User: The target is an HTH arsR-type domain-containing protein from Candidatus Wildermuthbacteria.

Target sequence: MLAQKELVRIQKSFRGDKDRLPLVFAALGDPTRLKIFRLLSEKKDLCVTDVAKVCGMSVAAASHQLRLLEFVELAHRERMGKMICYELRKDDPLVKKVMSIIQ

Starting minibinder: HLTEEDAEEALKVAEEVFAKVYEELKDKKEMGDIADAAIDRILDELPKEWAPIKILLLLASSGVVLAKDEEEFKERVEAFKKKFREKFKEYAAQ

Predicted structure:
């Protein structure tokens, strides 16, 4: 049985909590995006055009998928001249956990 | 705290931007590139604080960049709006 003070503390921890994980799982719950995530985990500095070629999709489609991974904070973009390249946020504890699960 | 009213405002912006960018680029670029440009502009026009809405927009709009002609583009934009509303309701319910 929880004491009144503990119940209040638990209630406060629930308030305002929109968890990052549901959106991250929605982003990775697609076979194509999971394939892209695996590719980024194995290679560094992959540009949008590289992903498009490897995954057999248009540049527009690859760009869209990578932007989603960026917006859920699994990857970050890096401009290399005229090219836009992506790398996983490997120092993020969540990214490390996902990488260990899919290996 | 994001509301259903915020979500509908985002859809209004999206619909307007899809129409504007299509009209501007329809004789200059392939349909997929038009869709990609429009989505990029939608994300830029929405408030920075609306990251969850922007993520839901991206999740719902992946099919729009696959459109090959005007008829398919219009159909996929309508499908996007329906899918976005479904995803926002799921998000708001948690």
């Amino acid at each position: 049985m929880l004491a009144q003070k503990e119940l209040v503390r638990i209630q406060k921890s629930f308030r305002g909590d929109k968890d990052r994980l549901p959106l991250v799982f929605a982003a990775l719950g697609d076979p194509t995006r999971l394939k892209i995530f695996r590719l980024l985990s194995e290679k560094k500095d992959l540009c949008v055009t590289d992903v498009a070629k490897v995954c057999g999709m248009s540049v527009a489609a690859a760009s869209h998928q990578l932007r989603l991974l960026e917006f859920v904070e699994l990857a970050h973009r890096e401009r290399m001249g005229k090219m836009i390249c992506y790398e996983l946020r490997k120092d993020d504890p969540l990214v490390k956990k996902v990488m260990s699960i899919i290996q | 705290h994001l509301t259903e009213e915020d979500a509908e405002e985002a859809l209004k912006v999206a619909e307007e931007v899809f129409a504007k960018v299509y009209e501007e680029l329809k004789d200059k670029k392939e349909m997929g590139d038009i869709a990609d440009a429009a989505i990029d502009r939608i994300l830029d026009e929405l408030p920075k604080e609306w990251a969850p809405i922007k993520i839901l927009l991206l999740l719902a709009s992946s099919g729009v960049v696959l459109a090959k002609d005007e008829e398919e583009f219009k159909e996929r934009v309508e499908a996007f709006k329906k899918k976005f509303r479904e995803k926002f309701k799921e998000y708001a319910a948690q």

Expert: All structures and outcomes discussed here are computed predictions, not measurements.

User: The first step is S61M. The binder's S61, in helix 3, just grazes the target's H64. What happens?

Expert: The modelled interface deteriorates sharply, and the binder has no reliable placement on the target. There may be too little room beside H64 for methionine. The starting design remains the running best.

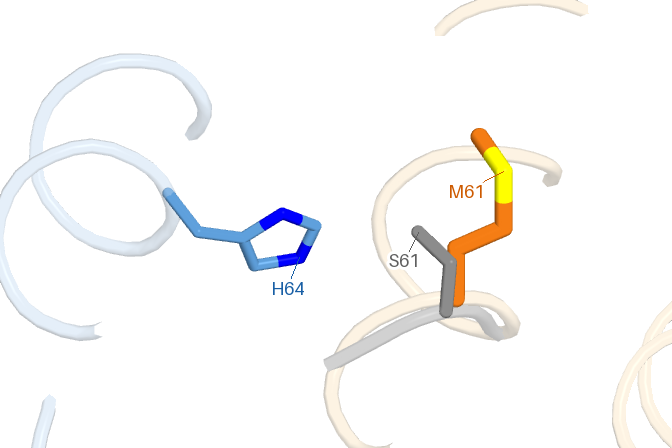
S61M beside the target's H64, with the old side chain gray, the new one orange and target residues blue. These views use one predicted model apiece and draw its polar contacts as dashes; the text counts only contacts that most of the models share.

User: What about L59Y? This helix 3 leucine rests against the target's A26 and L68.

Expert: It deteriorates badly, leaving no dependable model of the complex. That small nonpolar patch probably suits leucine better than a bulky ring with a hydroxyl. L59 stays.

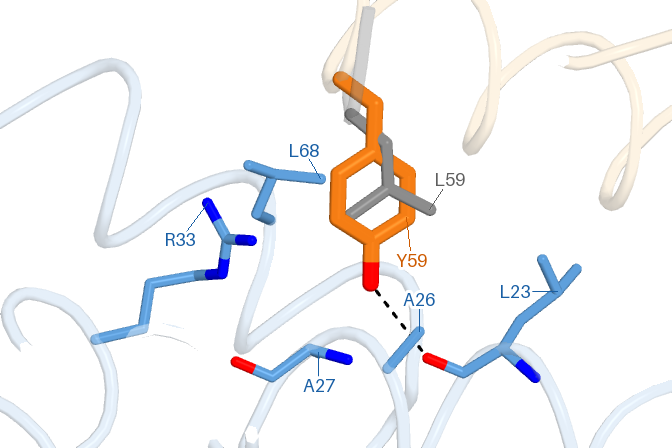
L59Y with the target's L23, A26, A27, R33 and L68.

User: Next is L58Q. The binder's L58, also in helix 3, touches the target's R67, L68 and F71 and makes a backbone hydrogen bond to H64.

Expert: The result is a large deterioration, with no trustworthy docking. A polar amide is likely a poor substitute for leucine's branched hydrocarbon against L68 and F71, so the mutation is dropped.

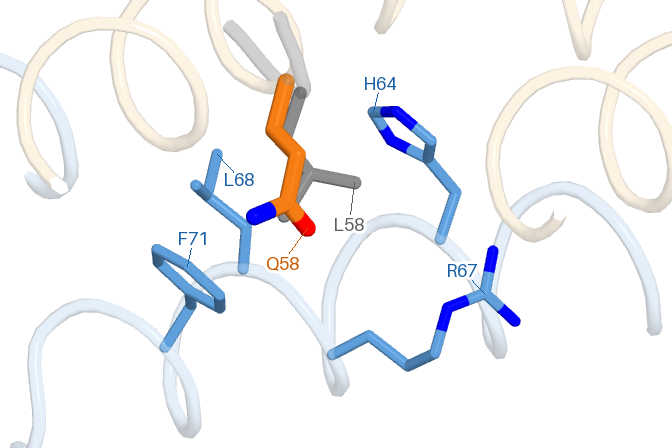
L58Q among the target's H64, R67, L68 and F71.

User: And G32Y, in helix 2, where the glycine brushes the target's A60?

Expert: The modelled interface deteriorates greatly, and the binder's position becomes uncertain. Glycine may permit a close approach that a tyrosine ring obstructs. G32 is retained.

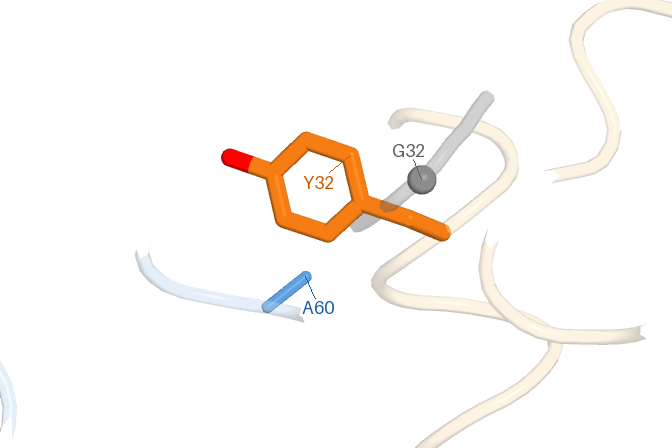
G32Y next to the target's A60.

User: How does K54R fare? The binder's K54, in helix 3, lies against the target's F71.

Expert: Although the charge is conserved, the interface deteriorates so far that no convincing complex is predicted. Perhaps lysine's slim chain fits beside F71 where arginine's broad tip cannot, but the contacts don't settle it. K54 stays.

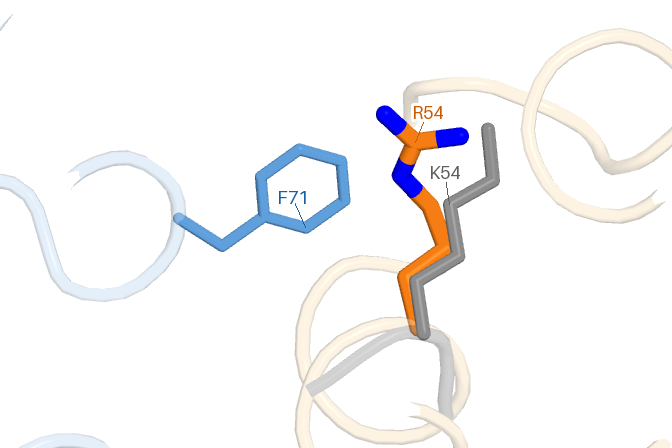
K54R beside the target's F71.

User: Then L56F, at a helix 3 leucine that touches the target's L23?

Expert: This brings a severe deterioration, again without a reliable docking. Both residues are hydrophobic, so the ring's size or shape is the likelier problem. The starting design is still the running best.

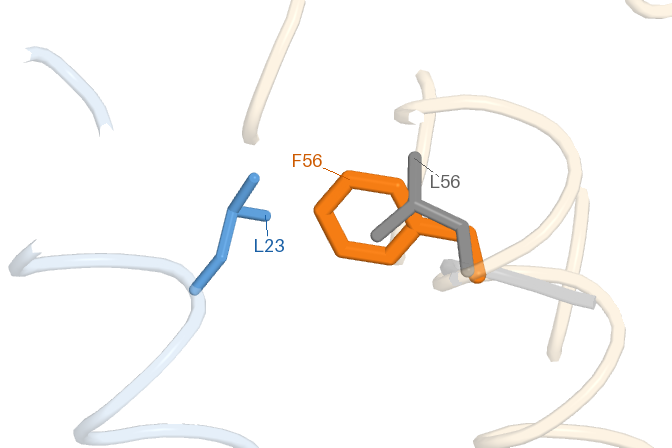
L56F near the target's L23.

User: What does A51K do? This alanine, early in helix 3, has no consistent contact with the target.

Expert: The modelled interface improves. The binder's K51 forms a salt bridge with E73, in a target loop. Lysine's length and positive charge probably let it reach a partner unavailable to alanine. The A51K design becomes the running best.

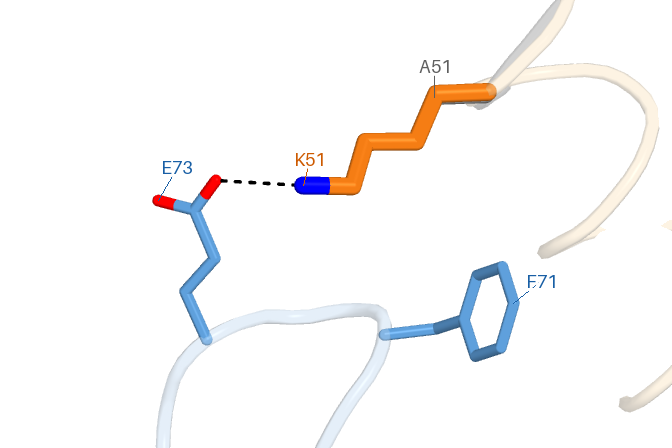
A51K with the target's F71 and E73.

User: The next step pairs D36E with I55K. In the running best, D36 in helix 2 touches the target's A60, and I55 in helix 3 meets its L23, F71 and V72.

Expert: Together they make the interface deteriorate steeply, with no credible arrangement of the two chains. Putting a charge among three nonpolar residues is a plausible cause, but the longer acid at 36 could also contribute. Neither mutation is kept.

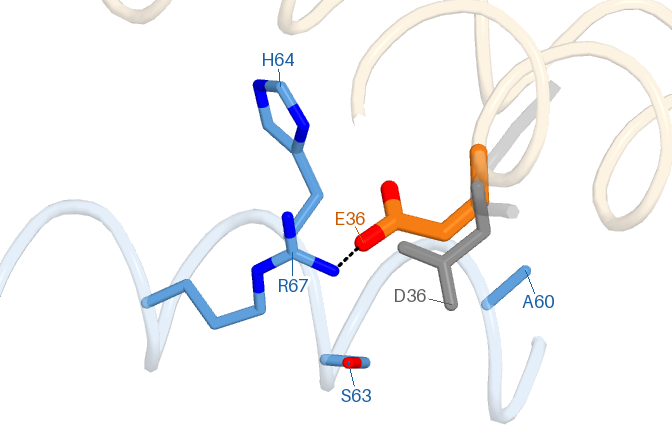
D36E with the target's A60, S63, H64 and R67.

User: What about L58M? The binder's leucine still touches the target's R67, L68 and F71, with its backbone bonded to H64.

Expert: The modelled interface deteriorates heavily. M58 keeps the backbone bond and lies against H64, R67 and L68, but loses F71. The binder's S62 gains a contact with H64, while in helix 2, D36 loses the target's A60, I39 loses H64 and L43 loses R67. With glutamine also faring poorly, this suggests that leucine's shape matters as well as its hydrophobicity. L58 stays.

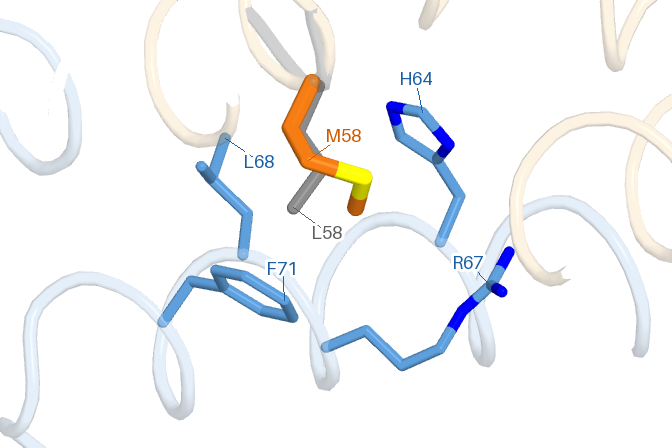
L58M among the target's H64, R67, L68 and F71.

User: And Q94K? The binder's C-terminal glutamine sits in a loop against the target's P22.

Expert: The modelled interface is essentially unchanged. K94 makes no lasting target contact, which suggests the contact with P22 contributes little. The running best keeps Q94.

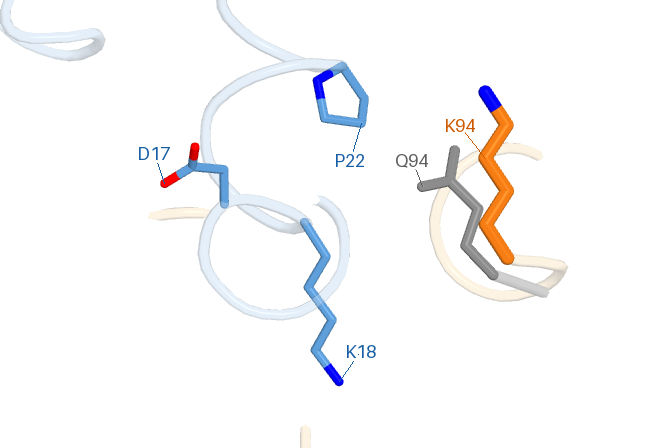
Q94K near the target's D17, K18 and P22.

User: How about S61Q, at the binder serine that lightly touches the target's H64?

Expert: A large deterioration follows, and the binder cannot be placed with confidence. Polar glutamine and nonpolar methionine give the same result here, which points to limited space. The serine remains.

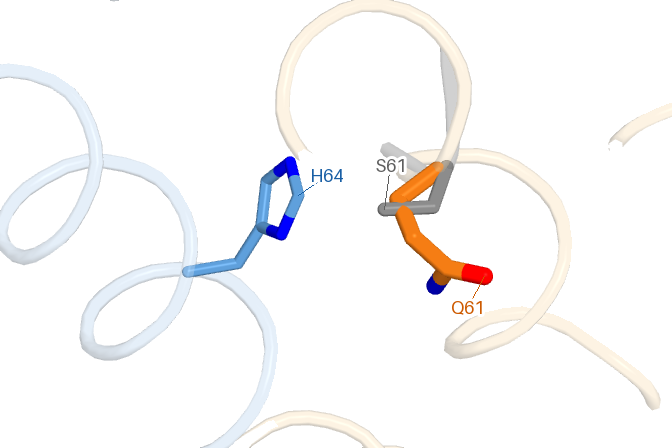
S61Q beside the target's H64.

User: Next comes L2F, in the binder's N-terminal loop, where the leucine has no regular contact with the target.

Expert: Here the modelled interface improves. F2 makes no regular target contact either, so the contacts don't explain the gain. L2F joins A51K in the running best.

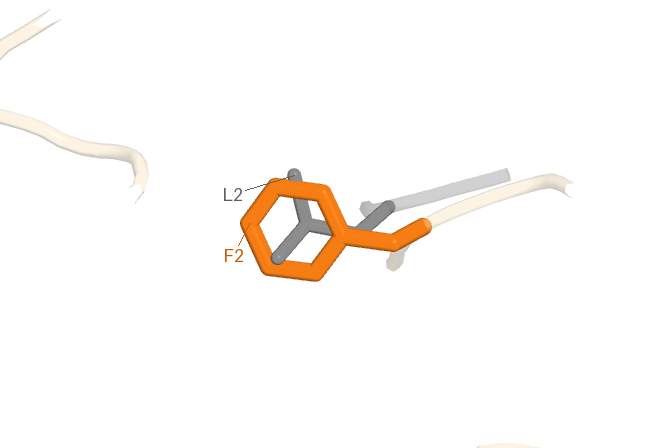
L2F, with no target residue close enough to be drawn.

User: What happens with K51H and L58Y together? The binder's K51 has its salt bridge to the target's E73, and L58 touches R67, L68 and F71 while bonding to H64 through its backbone.

Expert: The interface deteriorates drastically, and no dependable complex emerges. Histidine is shorter than lysine and mostly uncharged, so it may give up the salt bridge, while tyrosine may be too bulky at 58. Their effects can't be separated, and both are discarded.

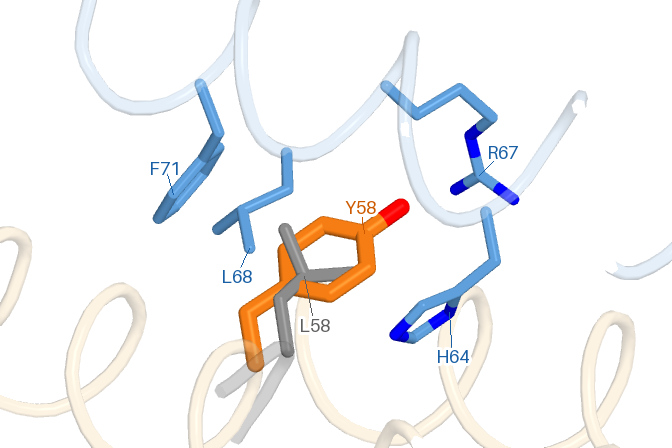
L58Y among the target's H64, R67, L68 and F71.

User: And L43G? This helix 2 leucine leans on the target's R67 and F71.

Expert: The modelled interface deteriorates by a wide margin, with the docking left uncertain. Glycine removes the side chain that meets those residues and may also loosen the helix. L43 is retained.

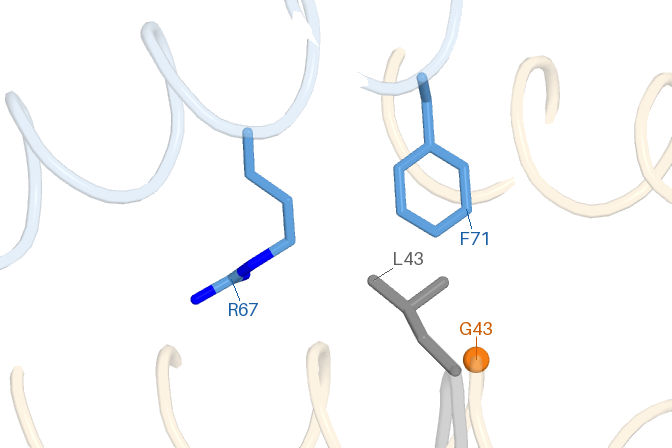
L43G with the target's R67 and F71.

User: Consider I39Y with L58G. The binder's I39, in helix 2, touches the target's H64, and L58 has its backbone bond to H64 and its contacts with R67, L68 and F71.

Expert: The pair causes a major deterioration. Y39 reaches both H64 and R67, but G58 keeps only the backbone bond. Elsewhere, the binder's D40 gains a salt bridge to the target's R67, K51 meets F71 and L56 meets L23, while D36 loses A60 and K54 loses F71. The gap left by leucine is a likely cause, given the other results at 58, though Y39 may share the responsibility. The running best stands.

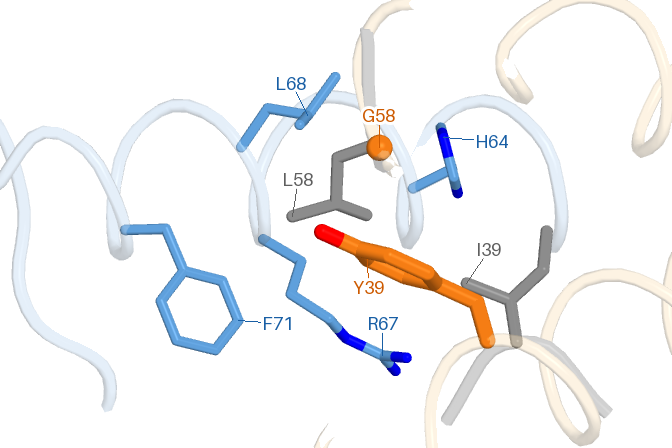
L58G and I39Y with the target's H64, R67, L68 and F71.

User: What about E15D with P52L? Neither the binder's E15, in helix 1, nor its P52, in helix 3, touches the target consistently.

Expert: With these two, the modelled interface improves. L52 settles against the target's L23, while D15 makes no persistent contact. The binder's D36 also gains a hydrogen bond to the target's S63, D40 a salt bridge to R67, and K51 closer packing with E73. Leucine plausibly extends the hydrophobic face of helix 3, but neither mutation is tested alone. Both enter the running best.

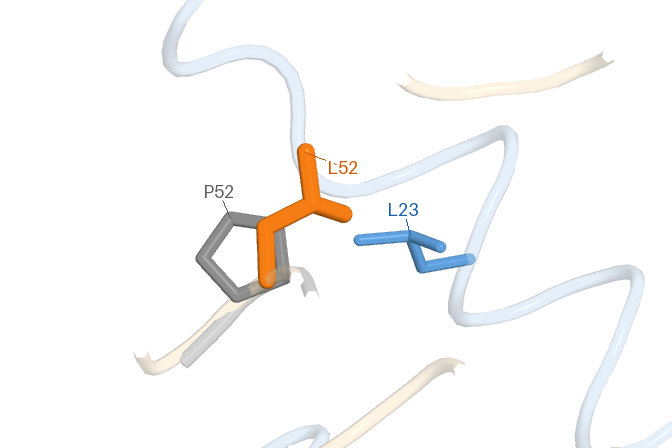
P52L beside the target's L23.

User: Which design is best overall?

Expert: The one carrying L2F, E15D, A51K and P52L. Its modelled interface improves greatly on the start and is predicted with confidence.

Final sequence: HFTEEDAEEALKVADEVFAKVYEELKDKKEMGDIADAAIDRILDELPKEWKLIKILLLLASSGVVLAKDEEEFKERVEAFKKKFREKFKEYAAQ

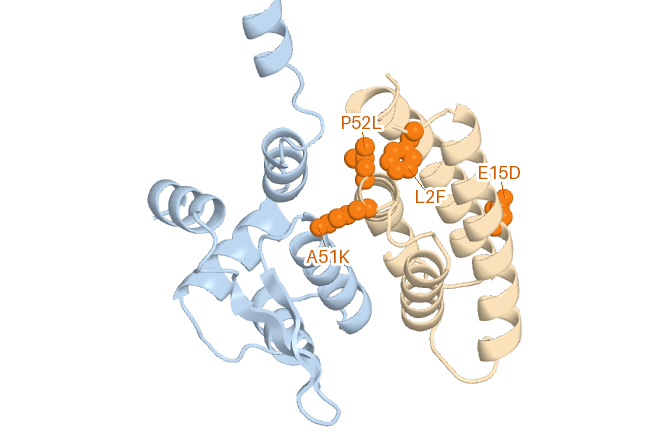
The whole final complex, with the target pale blue, the binder pale orange and side chains that differ from the start as orange spheres.

User: What does this target want from a binder?

Expert: The predictions favor aliphatic side chains on helix 3, where the binder's L52, I55, L58 and L59 cover the target's L23, A26, L68, F71 and V72. Leucine looks especially important at 58, since even methionine fares much worse. The binder's L43 and K54 add contacts with the target's F71, and Y91 lies against its P22 and L23.

Around the target's H64, the favored design has I39, V65, a backbone hydrogen bond from L58 and a small serine at 61 that also hydrogen bonds to it. Polar partners complete the modelled interface: the binder's K51 pairs with the target's E73, D40 with R67, and D36 with S63.

The predictions argue against large side chains at binder positions 32 and 61, aromatic rings at 56 and 59, arginine at 54, glycine at 43 and, less certainly, a charge at 55. They favor preserving the close-fitting core and adding contacts at its edge, as at 51 and probably 52.